Side-chain substitutions in a minibinder against a bacterial carrier domain

The binder covers a largely helical surface of a bacterial carrier domain-containing protein, where exposed hydrophobic side chains lie alongside acidic residues and an arginine-bearing loop. All structures and binding effects here are inferred by computation, not measured.

Target sequence: MTEQEIRQILLDALENLFEIDVSQVSGSTHLYEDLEIDSIDAIDLIDHIKRQTGHKLQAEDFRAVRTIDDVVAAVLNKAEQV

Starting binder, 83 residues: SAVEREIAEIIEVALVFFREMMELVSARSEREQIARTIVRRAGPHLEKNYPPRYLPLQERVVEELRERLARLIEEVAEANANQ

Predicted complex (target, then binder):
Amino acid sequence: MTEQEIRQILLDALENLFEIDVSQVSGSTHLYEDLEIDSIDAIDLIDHIKRQTGHKLQAEDFRAVRTIDDVVAAVLNKAEQV
Amino acid sequence: SAVEREIAEIIEVALVFFREMMELVSARSEREQIARTIVRRAGPHLEKNYPPRYLPLQERVVEELRERLARLIEEVAEANANQ
């Protein structure tokens, strides 16, 4: 699974779960400060990622995760732990 | 059970994200507002994602989340007061 595939899954989640306009979302966009994604929204996002990729992110995978790029990196890292 | 472990993991994920959000705001009142929003939203999230037979567990998890978020805010306030 590629970085771009993971990024597209994430952008689709933002649009479909949270009704966010993704045209202004970049890798440096912050989950909380820019998109108002809180702890509960993050749980929905994690569940969506598991449904789409098969990888369940755990709390420790989100330490210091703040941006879109950080989420993509966390998913890539989990996928490589096969 | 596996469902009970999933629900408990929600607390841990919420705490990790809350710690990051606290780094972005310094005012205690803002931290308390963020925590209240998290607790208010946790119940409906659990109801949507789990069968009604888990409602007693869900209620306990939401209360534990409230207590742990409040404890984190208090711990930072105590650390700041000692400086």

Binder helix 1 runs from target I43 and A59, past S39 and F62, to Y32 and R66. Helix 2 covers target I40 and the aspartates around it. Each mutant is built on and compared with the working design, the best so far, and only improvements are carried forward.

The F18P+E23W mutant shows far poorer predicted binding. In the starting design, these helix 1 residues only graze target S39 and R66, respectively, and the mutant cannot be placed reliably on the target. Proline probably disrupts the helix, although its effect cannot be separated from the tryptophan's.

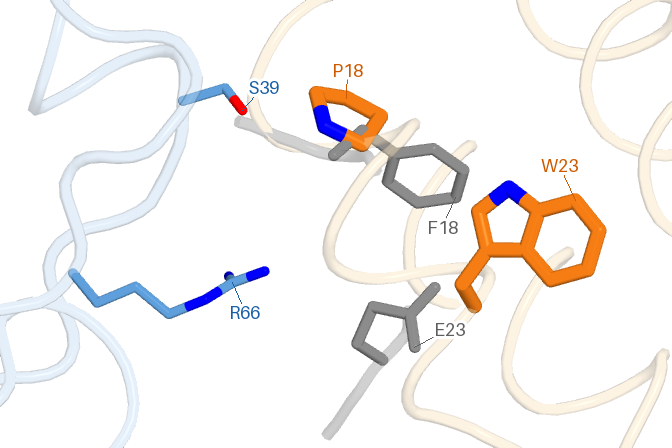
F18P+E23W near target S39 and R66, with old side chains gray, new ones orange and target residues blue. Dashes in these pictures mark polar contacts in a single prediction; only those that persist from model to model count as bonds in the text.

For the binder carrying M21K+I34F, modelled association is disfavored relative to the working design. M21 rests against target Y32 and D38, whereas lysine keeps only Y32. On helix 2, phenylalanine loses the contact I34 makes with that tyrosine. Either loss could contribute.

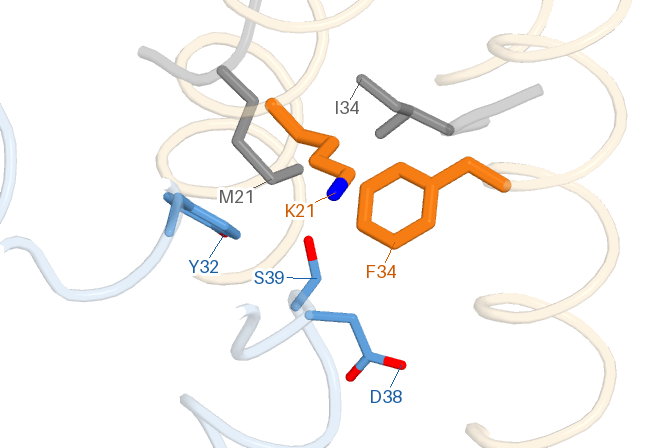
M21K+I34F beside target Y32, D38 and S39.

I10T+V13A is computed to be unfavorable for binding. Threonine still touches target I43, but alanine keeps only I43 of the valine's partners, giving up I46 and A59. Binder E9 also loses its hydrogen bond to the backbone of target A59. An underfilled hydrophobic patch is a plausible cause, though neither substitution is isolated.

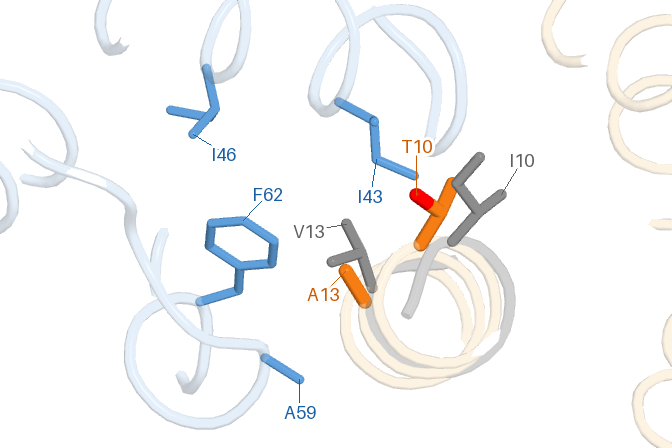
I10T+V13A with target I43, I46, A59 and F62.

If we introduce E20I+A42F, we expect much tighter binding. E20 forms a salt bridge with target R66 and a hydrogen bond to the backbone of target A64. Isoleucine instead lies against that arginine, while binder E23 takes over the salt bridge. On helix 2, phenylalanine covers target I40, which alanine scarcely reaches. Added hydrophobic burial may outweigh the contacts lost, including those of binder V13 with target I43 and binder I34 with target Y32. Both substitutions enter the working design and share the credit.

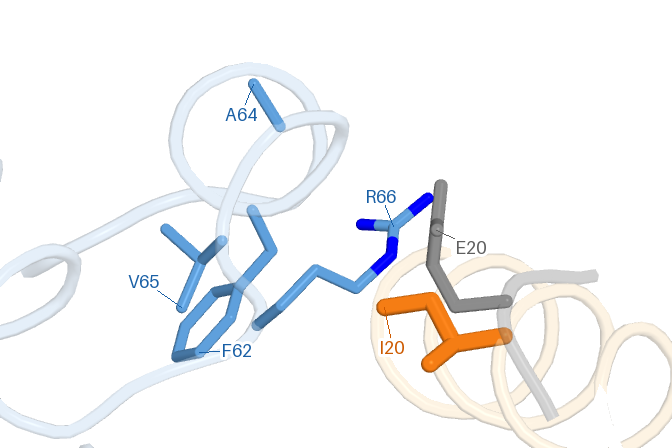
E20I among target F62, A64, V65 and R66.

Checked in silico, E12W looks like a large downgrade. E12, on helix 1, only brushes target A59, yet the mutant has no dependable bound arrangement. The contacts do not explain this sensitivity.

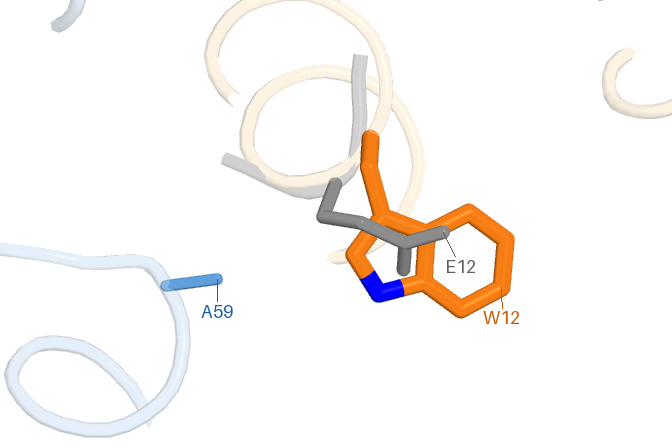
E12W near target A59, with the mutant laid onto the earlier design's pose.

With L24R, the binder is predicted to bind the target more readily. Arginine preserves leucine's contacts with target Y32 and E33 and adds a salt bridge to the latter, while binder V13 regains target I43. A long side chain with a positive tip seems to suit this aromatic and acidic pair. L24R joins the working design.

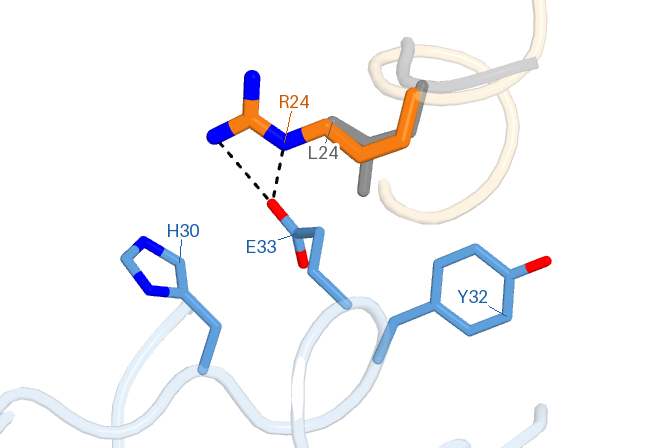
L24R beside target H30, Y32 and E33.

The E12L+F17L mutant shows far poorer computed binding. E12 is peripheral, but F17 nestles among target L31, I37, D38, S39 and A42. No convincing complex emerges with the two leucines. Losing the ring may leave a central gap, but position 12 has already proved sensitive.

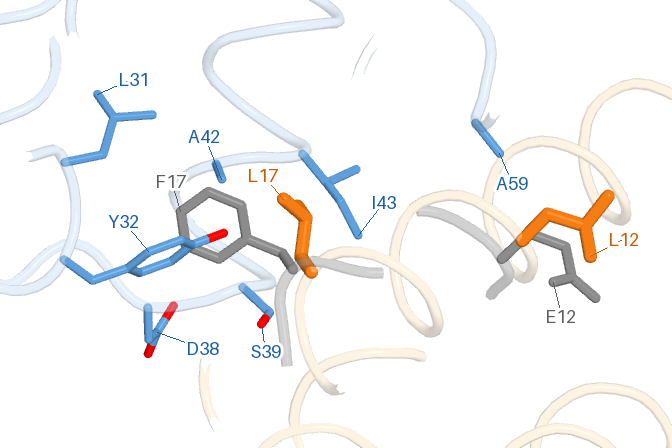
E12L+F17L with target residues including L31, D38, S39, A42 and A59.

For the binder carrying F18A, predicted association is strongly disfavored. The backbone hydrogen bond from position 18 to target S39 survives, and binder I20 gains target Y32. However, binder F17 loses target L31, and binder I38 loses target I40. The F18 ring may therefore act indirectly, holding the two helices in position.

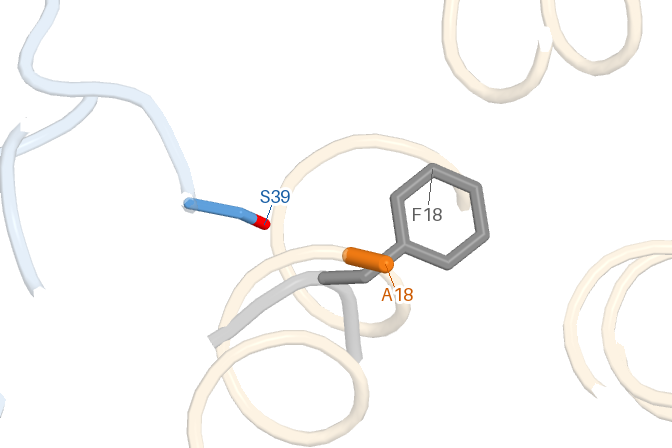
F18A next to target S39.

F17H is modelled as highly unfavorable. Histidine hydrogen-bonds to target S39 and the backbone of I37 and touches Y32, but abandons phenylalanine's contacts with L31 and A42. Binder F18 also loses its hydrogen bond, and M21 its packing. New polar bonds apparently cannot repay the loss of a well-buried hydrophobic ring.

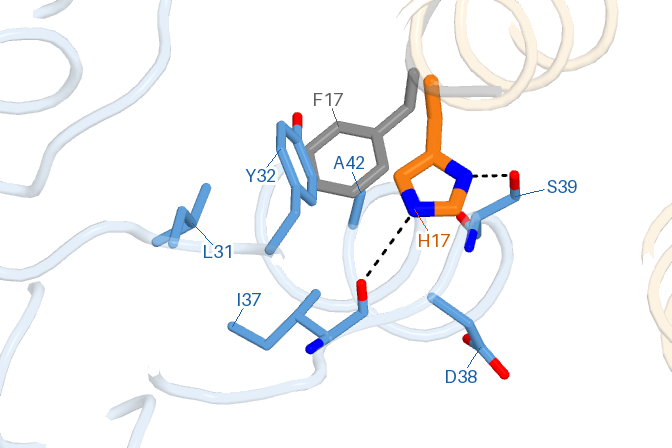
F17H among target L31, Y32, I37, D38, S39 and A42.

If we introduce R41Y, we expect much looser binding. From helix 2, R41 forms salt bridges with target D38 and D41 and lies along I40. The tyrosine mutant finds no reliable placement, probably because a neutral ring cannot replace that charge pairing.

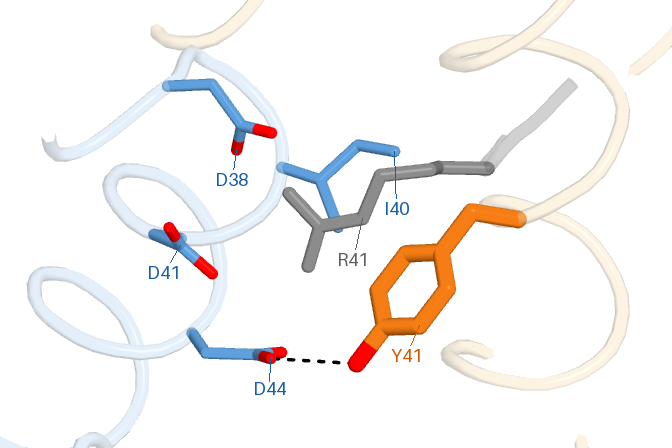
R41Y facing target D38, I40, D41 and D44.

Checked in silico, M21T looks like a wash. Threonine retains methionine's contact with target Y32 and drops the one with D38, which suggests that the latter is dispensable. The working design keeps M21.

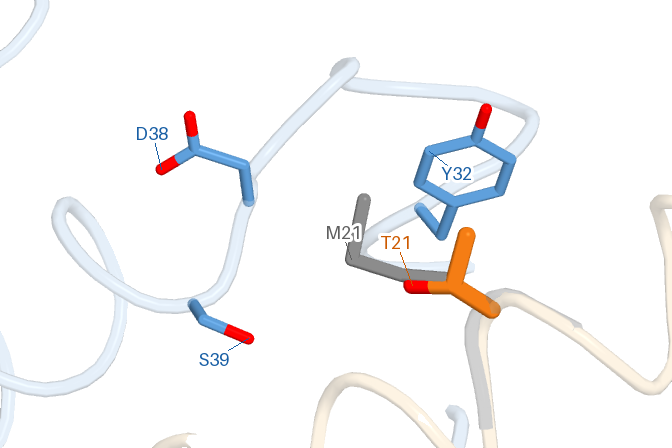
M21T near target Y32, D38 and S39.

With I20P, the binder is predicted to bind far less readily. I20 leans on target R66, whereas the mutant yields no trustworthy complex. Proline lacks the backbone amide hydrogen that a helix needs, so it likely distorts helix 1 within the binding face.

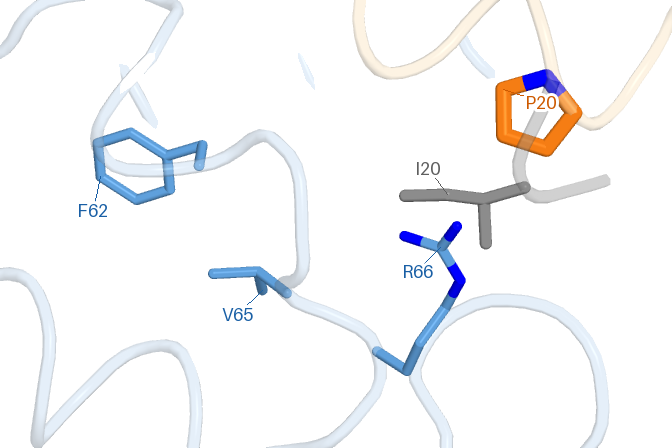
I20P beside target F62, V65 and R66.

The A14L+M21I mutant shows essentially unchanged predicted binding. Leucine keeps alanine's backbone hydrogen bond to target S39 and adds packing against S39, I40 and I43. Isoleucine preserves methionine's partners, while binder H45 loses target I40. The added contacts bring no net gain, and neither substitution is kept.

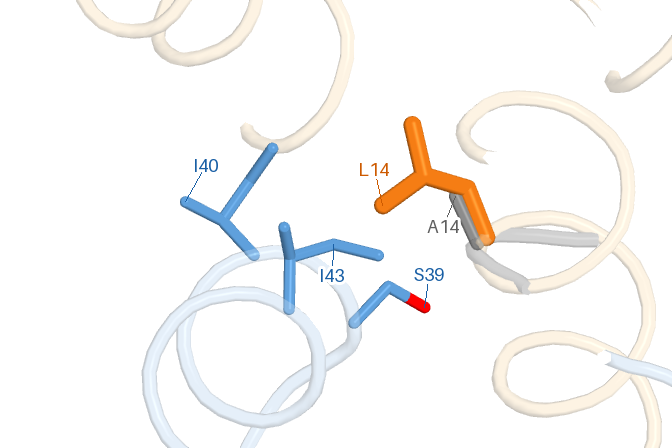
A14L against target S39, I40 and I43.

For the binder carrying E9S, computed association is on par with the working design. E9 touches target Q58 and hydrogen-bonds to the backbone of A59, whereas serine merely skims target K56. Binder V13 also loses target I43. The glutamate's edge contacts seem to be worth little, perhaps because water competes for them.

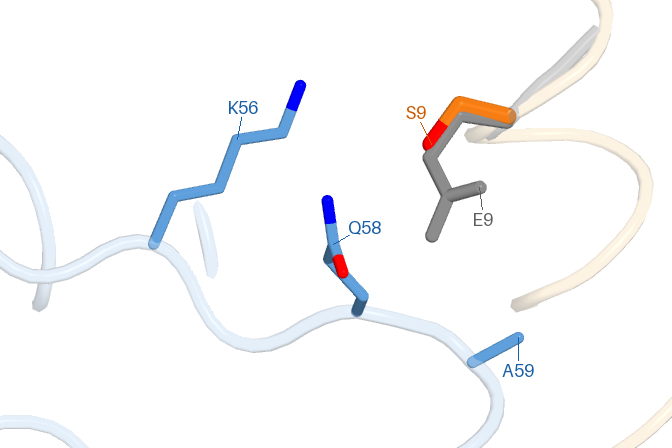
E9S near target K56, Q58 and A59.

I38S is predicted to be strongly unfavorable. Isoleucine on helix 2 covers target S39 and I40, while serine hardly reaches I40. Helix 1 contacts shift too: binder A14 and F17 gain packing, but I10 and V13 lose target I43, and A14 loses its hydrogen bond. Hydrophobic bulk here probably helps seat both helices.

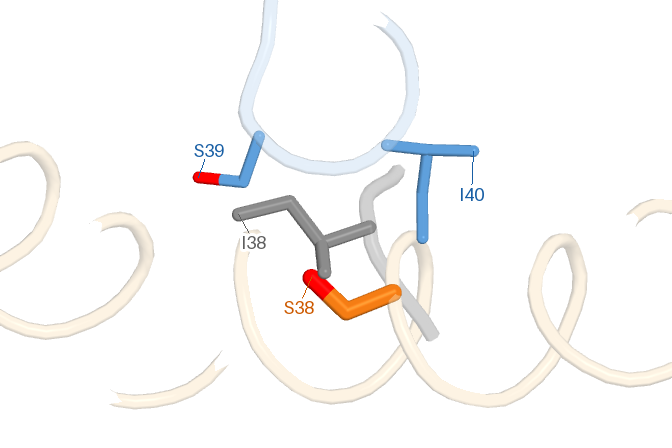
I38S beside target S39 and I40.

If we introduce E23M, we expect looser binding. The salt bridge from E23 to target R66 gives way to a glancing contact. With isoleucine at binder position 20, E23 is that arginine's remaining charge partner, which likely explains the cost.

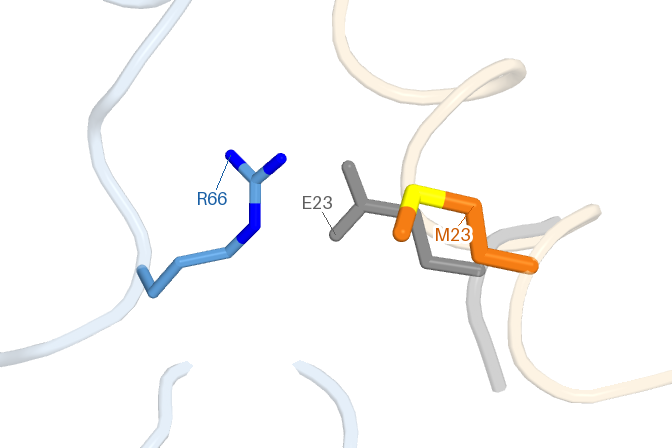
E23M next to target R66.

Checked in silico, R24K looks like an even trade. Lysine reproduces both the packing against target Y32 and E33 and the salt bridge to E33, suggesting that either long, positive side chain serves. R24 stays.

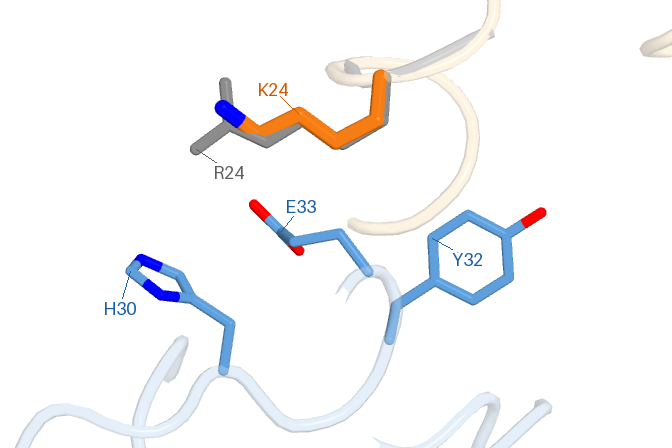
R24K with target H30, Y32 and E33.

With I10Q, the binder is expected to bind more readily. Glutamine touches target I43 just as isoleucine does, and the new contacts arise elsewhere: binder V13, F17 and F42 reach target A42, I46 and I43, respectively. The benefit may come from a subtle reseating of these hydrophobic residues. I10Q joins the working design.

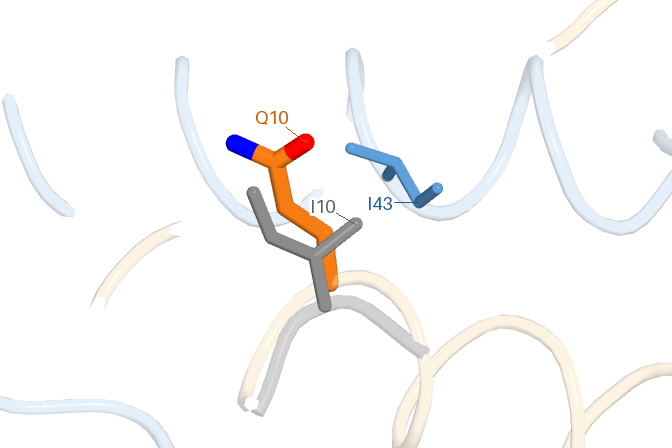
I10Q against target I43.

The A14E mutant shows far poorer modelled binding. Glutamate hydrogen-bonds to target S39, in place of alanine's backbone bond, and touches I43. Binder F17 and I20 gain target Y32, but F17 loses target L31 and I46, and V13 loses target A42. Since leucine is tolerated here alongside M21I, burying a charge near an acidic surface is a likelier problem than size.

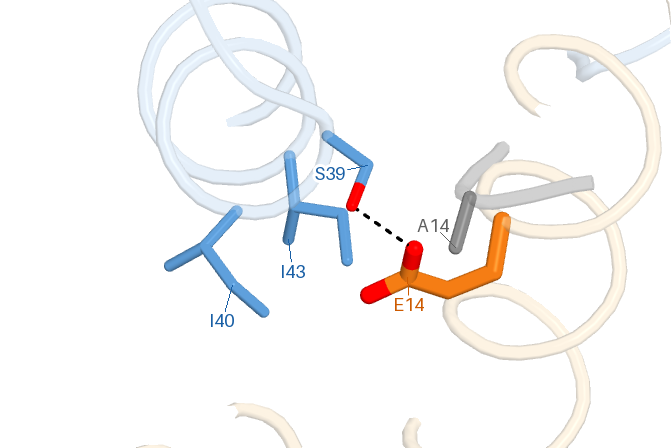
A14E among target S39, I40 and I43.

The best design overall carries I10Q+E20I+L24R+A42F. It is predicted to bind far better than the start, and its interface is modelled with confidence.

Final sequence: SAVEREIAEQIEVALVFFRIMMERVSARSEREQIARTIVRRFGPHLEKNYPPRYLPLQERVVEELRERLARLIEEVAEANANQ

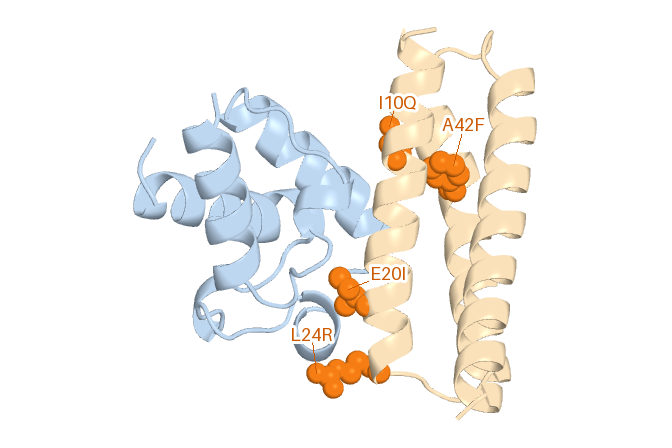
The final complex, with the target pale blue, the binder pale orange and side chains that differ from the start as orange spheres.

Against this target, the predictions favor a hydrophobic center flanked by matched charges. Binder F17 and I38 supply bulky nonpolar side chains around target S39 and I40, with F18 apparently supporting them. Binder V13, I20 and F42 extend the nonpolar contact, though their individual shares are unresolved, and glutamine is preferred to isoleucine at position 10. Around this center, the favored binder offers R41 to target D38 and D41, arginine or lysine at position 24 to target E33, and E23 to target R66.

Binder positions 9 and 21 allow some variation. The predictions argue against proline in helix 1, tryptophan at 12, a negative charge at 14, histidine at 17, small side chains at 18 or 38, and neutral replacements for the salt-bridging residues at 23 and 41.